The target is a DUF2750 domain-containing protein from Alteromonadaceae.

Target sequence: MATAIPTDVETLIENIRIEQFWWDGVQIKIPFHCVYACIPNPVADEWKLINGVKVPLIRVDKYLIPLWDPFHQNMSEMPKLAVVISHHKGNQFGLFAYPADHIDEHIMLSYDEWFETQSSFQ

Starting nanobody, numbered sequentially along the chain: QVQLQESGGGLVQAGGSLRLSCAASGSSIRFHRSGWYRQAPGKQRELLASITSDGSTKYADSVKDRFTISRDNAKNTVYLQINSLKPEDTAVYYCNSIYNSSSGIRFNYWGQGTQVTVSS

Here is the predicted structure of the unmutated complex.
């Protein structure tokens, strides 16, 4: 559970570090605090069939996690990089990975720039 | 996944008009936020106009009265009408389309650009 601290609103519309990477010609942006690790030359420990798509599972620390194409395509080869993303499902910590061709320099966006989808140019 | 292709650029006399098109293929951009940018040699890429999925528009002050962005979801296409063109509007014009996933991951798609050249 999280409670917004009111004193942080105005003076702390601070920049959010946004990691940027490319996969299959598409730029993908994600807040830095969601990135668990970046793994060069990932190796599949096993493969699993999920909704008709073969998904390689890679080992990260004690976890065996899916490395899957965000565009739901079968991977013919393992990617150069795996960007490992953390998330919480209810009370449980989870990891998954997206493939990447390369990672760009991060950018800094304000809270409004990142979360405001209707009026933001970013 | 989405591929964007711009068209409609070319050479035009000052005071003239062009209509740029950005055709999307692969997947629908109905729920995307789309925009047009331009970049002249030696200058930073400049955002000109954006349009939300529900049709709300926003413009840079420099082009507000001359440019109009629109979308046609049935054709999966975004347009930029550029009127009263000036030599300083000469640039490569790029289409952009952004999808924000519910998990906070943003997918940013770019076209390859179309050249607009305005002669005096």

All structures and binding outcomes described here are computed predictions, not measurements.

The first variant carries Asn100→Tyr in the nanobody's CDR3, where the asparagine only grazes the target's Thr117. It is expected to be a much weaker binder than the starting design, which remains the parent. No reliable bound pose emerges, so contacts cannot explain the loss, although the loop as it stands may have trouble accommodating the ring.

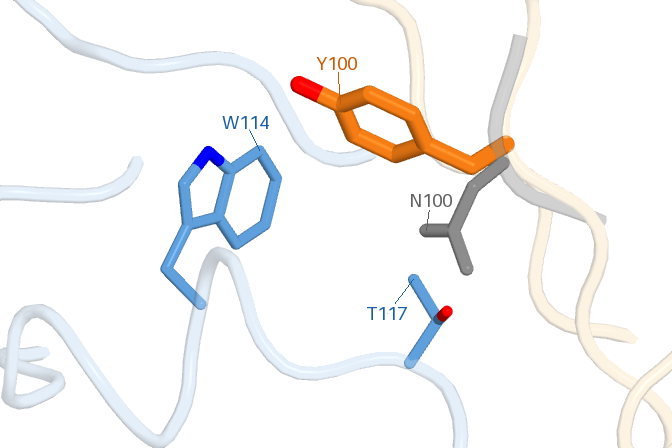
Asn100→Tyr on the parent's pose, with the old side chain gray, the new one orange, and target Trp114 and Thr117 blue. These views use one predicted model apiece and draw its polar contacts as dashes; the description keeps to bonds found in a majority of the models.

Phe107→Ile changes a CDR3 residue that rests against the target's Val26, Ile28, Pro70 and Phe71. A much weaker binder is expected, and the mutation is dropped. The variant cannot be placed on the target with confidence. Isoleucine is also hydrophobic, so this patch probably needs the reach and flat shape of a phenyl ring.

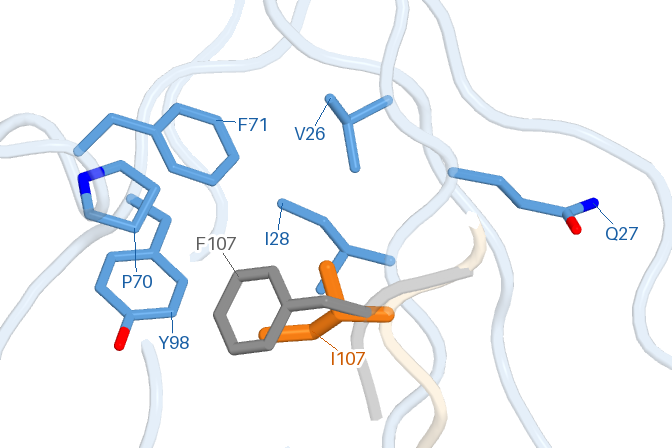
Phe107→Ile on the parent's pose, beside target Val26, Ile28, Pro70 and Phe71.

Asp54→Asn + Phe107→Thr replaces the same ring, along with a CDR2 residue that has no lasting target contact. This variant is also expected to be a far weaker binder, so the parent stays. It has no dependable pose. Small, polar threonine would cover the hydrophobic patch poorly, though the effect of Asn54 cannot be separated out.

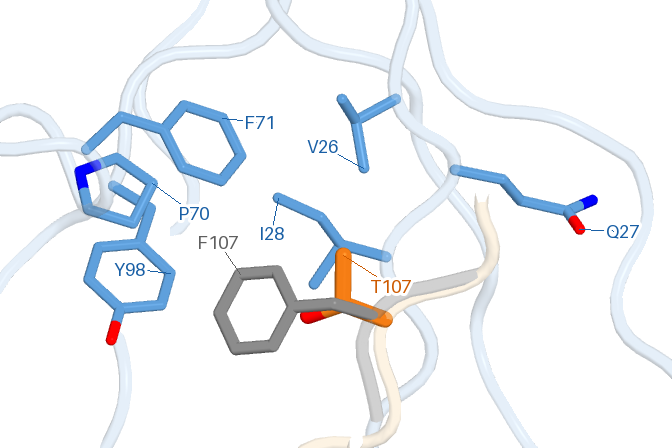
Phe107→Thr on the parent's pose, beside target Val26, Ile28, Pro70 and Phe71.

Arg106→Gln + Asn108→Asp alters the residues flanking Phe107, whose backbones hydrogen-bond to a target strand at Lys29 and Gln27, respectively. Arg106 also lies against target Lys29 and Trp114 and bonds to the latter's backbone, while Asn108 has further packing and a further hydrogen bond with Gln27. The variant is expected to be a stronger binder and becomes the parent.

Both backbone bonds to the strand survive. Asp108 forms a salt bridge with target Lys29, Gln106 and Asn100 hydrogen-bond to target Gln118, and Arg33 bonds to the backbone of target Ser119. Removing a positive charge and adding a negative one beside the lysine plausibly helps, but neither mutation is tested alone.

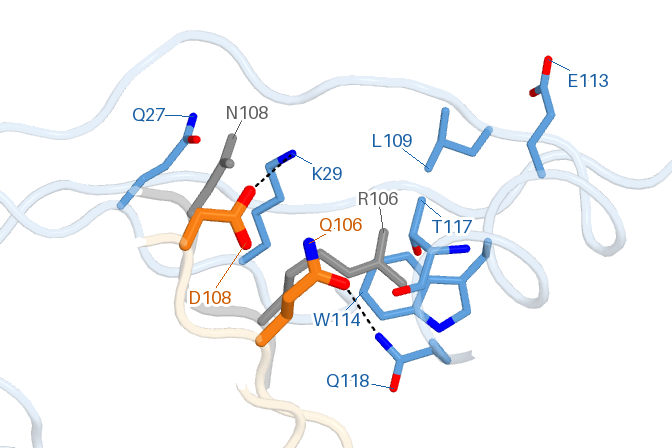
Arg106→Gln + Asn108→Asp with target Gln27, Lys29, Trp114 and Gln118.

Arg33→Asp + Asp108→Ile replaces the CDR1 arginine bonded to target Ser119 and the aspartate paired with target Lys29. Binding is expected to be about the same, and the parent is kept. Ile108 retains the backbone bond and leans on target Gln27 and Lys29, while Asp33 only brushes the target. Gln106 loses its bond to target Gln118, but framework Trp110 gains contact with target Trp22. New packing may offset the lost polar interactions.

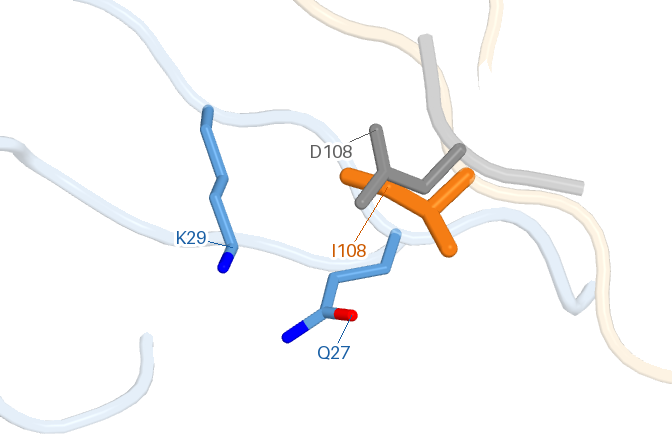
Asp108→Ile with target Gln27 and Lys29.

In Tyr99→Thr + Ser103→Asn + Gln106→Arg, the first two CDR3 residues have no persistent contacts, whereas Gln106 touches target Lys29 and Gln118. The expectation is a stronger binder, and all three mutations carry forward. The pose shifts, and the restored arginine lies against target Trp114, despite the like charge of nearby Lys29. Hydrogen bonds to target Gln118 and Ser119 disappear, and Thr99 and Asn103 gain no steady partners. Arginine's packing on an aromatic ring may help, as may an altered loop shape.

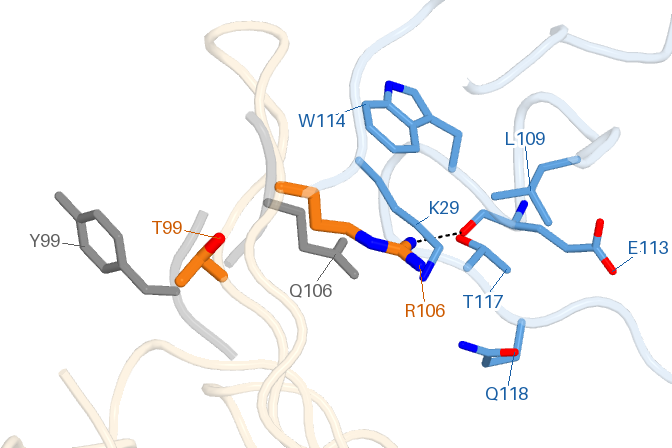
Gln106→Arg and Tyr99→Thr with target Lys29, Glu113, Trp114 and Gln118.

Gly104→Ile + Arg106→Met changes that arginine and a glycine that skims target Lys29, Ile30, Pro31 and Trp114. This pair is expected to give a much weaker binder and is set aside. Ile104 reaches target Cys34, while Met106 keeps the backbone bond and the Trp114 contact but stops packing against Lys29. Losing arginine's polar tip could be costly, or a β-branched residue could strain the loop at position 104.

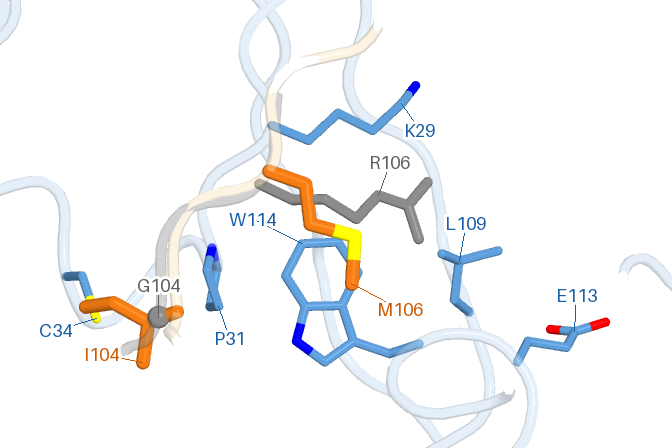
Arg106→Met + Gly104→Ile with target Lys29, Pro31, Cys34 and Trp114.

Next comes Phe107→Tyr + Asp108→Ser. In this parent, Phe107 sits against target Val26, Ile28, Pro70 and Tyr98, and Asp108 pairs with target Lys29. The variant is expected to be a far weaker binder and is discarded. No trustworthy pose is found. A hydroxyl in a hydrophobic patch and the loss of a salt bridge could each contribute.

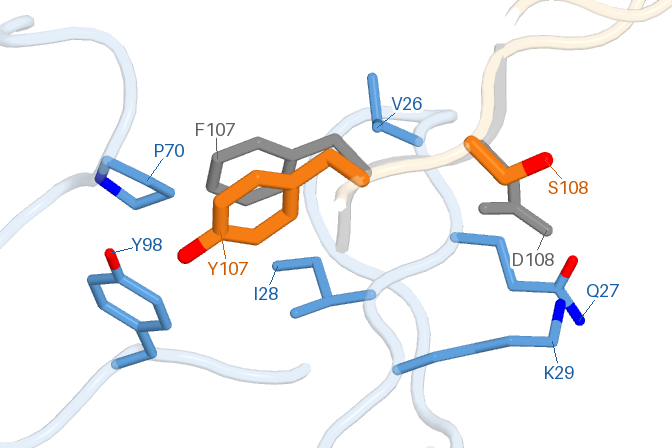
Phe107→Tyr + Asp108→Ser on the parent's pose, beside target Val26, Ile28, Lys29 and Pro70.

Ser50→Tyr + Lys58→Leu + Asp108→Val replaces two CDR2 residues that touch target Gln118, together with the salt-bridging aspartate. A much weaker binder is again expected, leaving the parent unchanged. With the pose uncertain, the cause is too. Isoleucine was tolerated at position 108 in another combination, which casts some suspicion on the CDR2 changes.

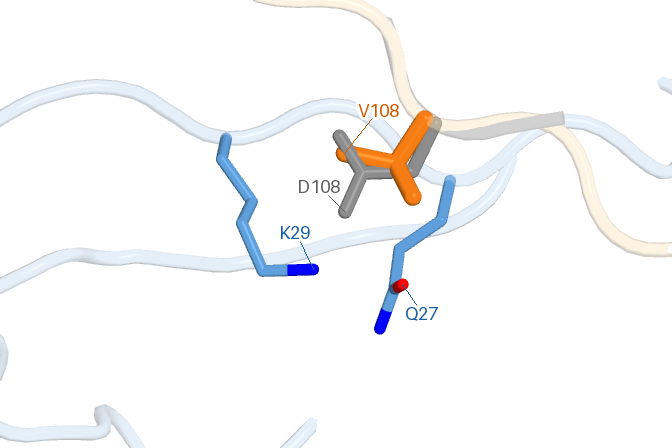
Asp108→Val on the parent's pose, beside target Gln27 and Lys29.

Asn100→Tyr + Gly104→Phe puts rings at two lightly engaged positions: Asn100 now has no steady contact, and Gly104 only skims the target around Pro31. The result is expected to be a stronger binder and takes over as parent.

Tyr100 packs against the target's helical Trp114 and Phe115 and hydrogen-bonds to the Trp114 backbone, as does Arg106. Phe104 covers target Pro31 and Cys34, and Lys58 gains contacts with target Thr117 and Phe121. The rings probably bury more hydrophobic surface. Since Tyr100 alone was strongly disfavored in the starting design, its effect seems to depend on Phe104 or on the mutations adopted since.

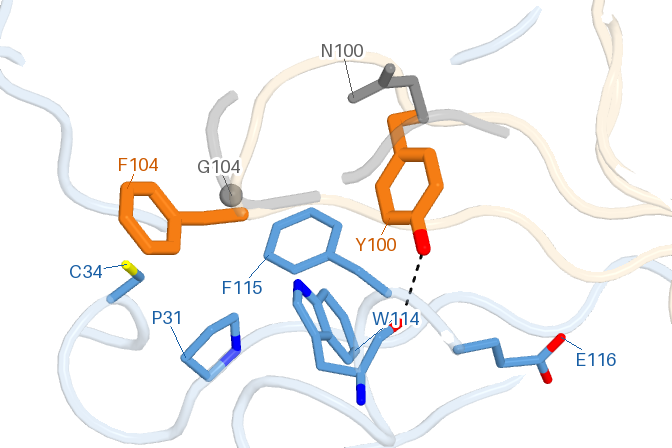
Gly104→Phe + Asn100→Tyr with target Pro31, Cys34, Trp114 and Phe115.

His32→Asn changes a CDR1 residue with no lasting target contact. This variant is expected to be a stronger binder, and the mutation is kept. Asn32 has no steady partner either, while Tyr100 loses its packing on target Trp114 and Tyr109 its packing on target Phe71. The contacts do not explain the gain.

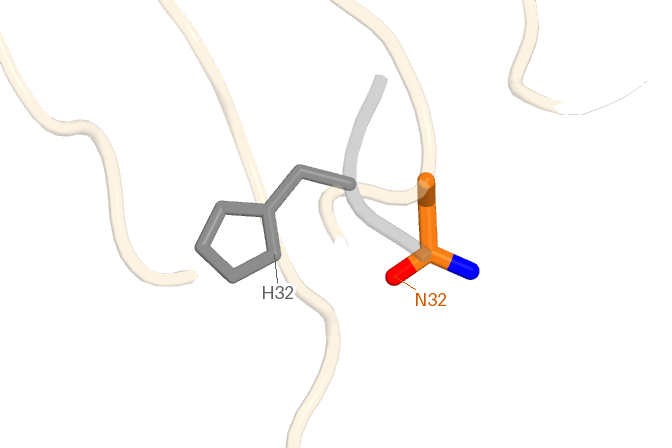
His32→Asn, with no target residue close enough to draw.

Asn103→Tyr + Ile105→Tyr alters a residue whose backbone bonds to target Trp114 and another that rests on target Tyr98. A weaker binder is expected, so neither is adopted. Tyr103 touches target His87, and Tyr105 spreads across target Ile30, Cys34, Ile85 and Tyr98. However, Phe104 loses its hold on target Pro31, Cys34 and His87, suggesting that the new rings displace their neighbor.

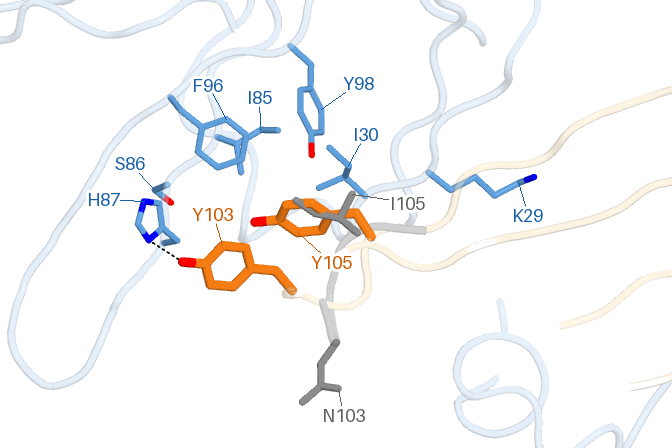
Ile105→Tyr + Asn103→Tyr with target Ile30, Ile85, His87 and Tyr98.

Ser28→Asn + Arg30→Lys + Thr52→Ala + Thr99→Lys spans all three CDRs. Thr52 grazes target Gln118, and the others have no steady contact. The combination is expected to be a stronger binder and becomes the parent. None of the new residues engages the target consistently. Tyr100 regains its packing on target Trp114, while other contacts lapse, including a salt bridge from Arg106 to target Glu116. The benefit may be indirect and cannot be assigned to one mutation.

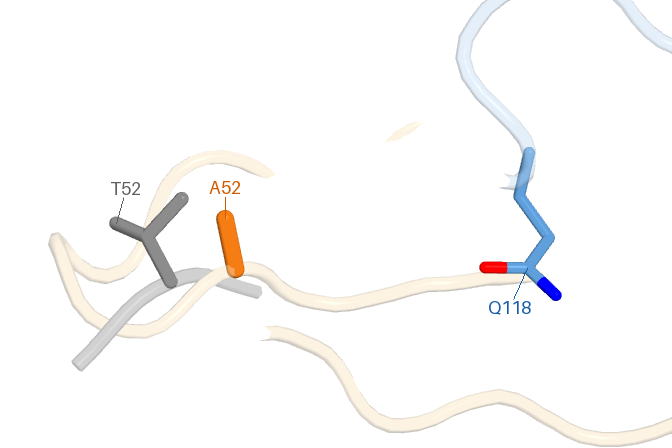
Thr52→Ala with target Gln118.

Phe104→Met + Phe107→Trp + Asp108→Pro replaces the ring on target Pro31 and Cys34, the ring in the Val26 patch, and the partner of target Lys29. The variant is expected to be a much weaker binder and is not retained. It has no credible pose. Proline lacks the backbone NH used in strand pairing, and tryptophan may be too large, but these effects are not isolated.

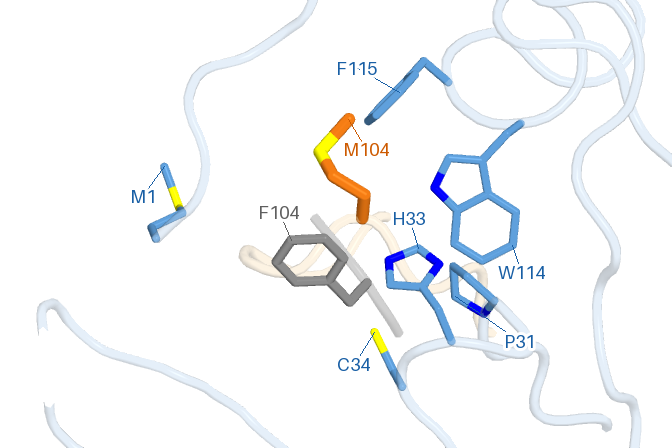
Phe104→Met on the parent's pose, beside target Pro31, His33, Cys34 and Trp114.

Asn103→Phe + Asp108→Leu changes the residue bonded through its backbone to target Trp114 and the aspartate paired with target Lys29. The parent stays, as this is expected to be a weaker binder. Phe103 finds no stable contact, and Leu108 keeps the backbone bond and packs against target Gln27 and Lys29 without a salt bridge. The pose shifts and Tyr100 loses its contacts with target Trp114, which may add to the cost.

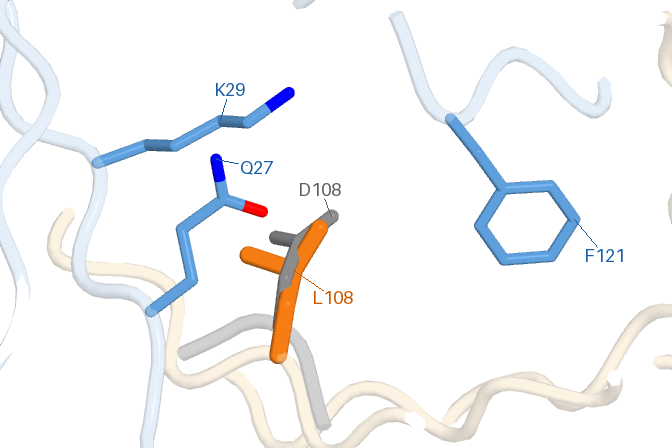
Asp108→Leu with target Gln27, Lys29 and Phe121.

The best design is therefore the last parent, which is expected to be a much stronger binder than the start and has a confidently predicted interface. It carries Ser28→Asn + Arg30→Lys + His32→Asn + Thr52→Ala + Tyr99→Lys + Asn100→Tyr + Ser103→Asn + Gly104→Phe + Asn108→Asp.

Final sequence: QVQLQESGGGLVQAGGSLRLSCAASGSNIKFNRSGWYRQAPGKQRELLASIASDGSTKYADSVKDRFTISRDNAKNTVYLQINSLKPEDTAVYYCNSIKYSSNFIRFDYWGQGTQVTVSS

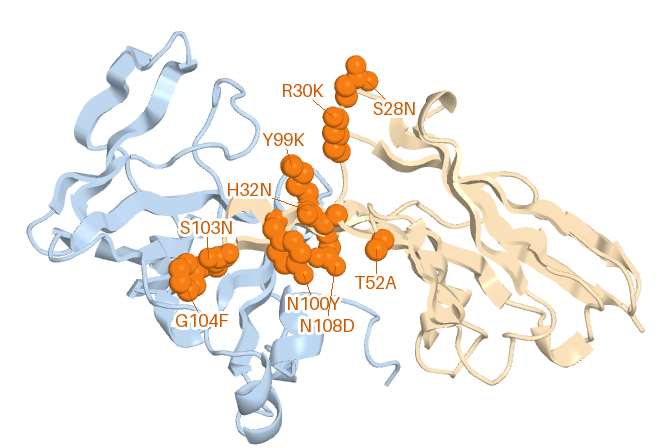
The final complex, with the target pale blue, the nanobody pale orange and the side chains that differ from the start as orange spheres.

Against this target, the predictions favor a CDR3 that pairs its backbone at positions 106 and 108 with target Lys29 and Gln27. Between them, they favor phenylalanine at 107 on target Val26, Ile28, Pro70 and Phe71. Arginine at 106 suits target Trp114, and aspartate at 108 complements Lys29, though that salt bridge is not indispensable. Tyr100 and Phe104 are favored together, covering target Trp114, Phe115, Pro31 and Cys34, with Ile105 on target Tyr98. At the edges, the nanobody's Leu47 and Lys58 meet target Phe121, and Gln1 and Trp110 meet target Asp24 and Trp22.

The predictions disfavor replacing Phe107, since every variant that does so is expected to be a much weaker binder. They also disfavor the combinations that add rings at 103 or 105 beside Phe104, and the pairing of Ile104 with Met106.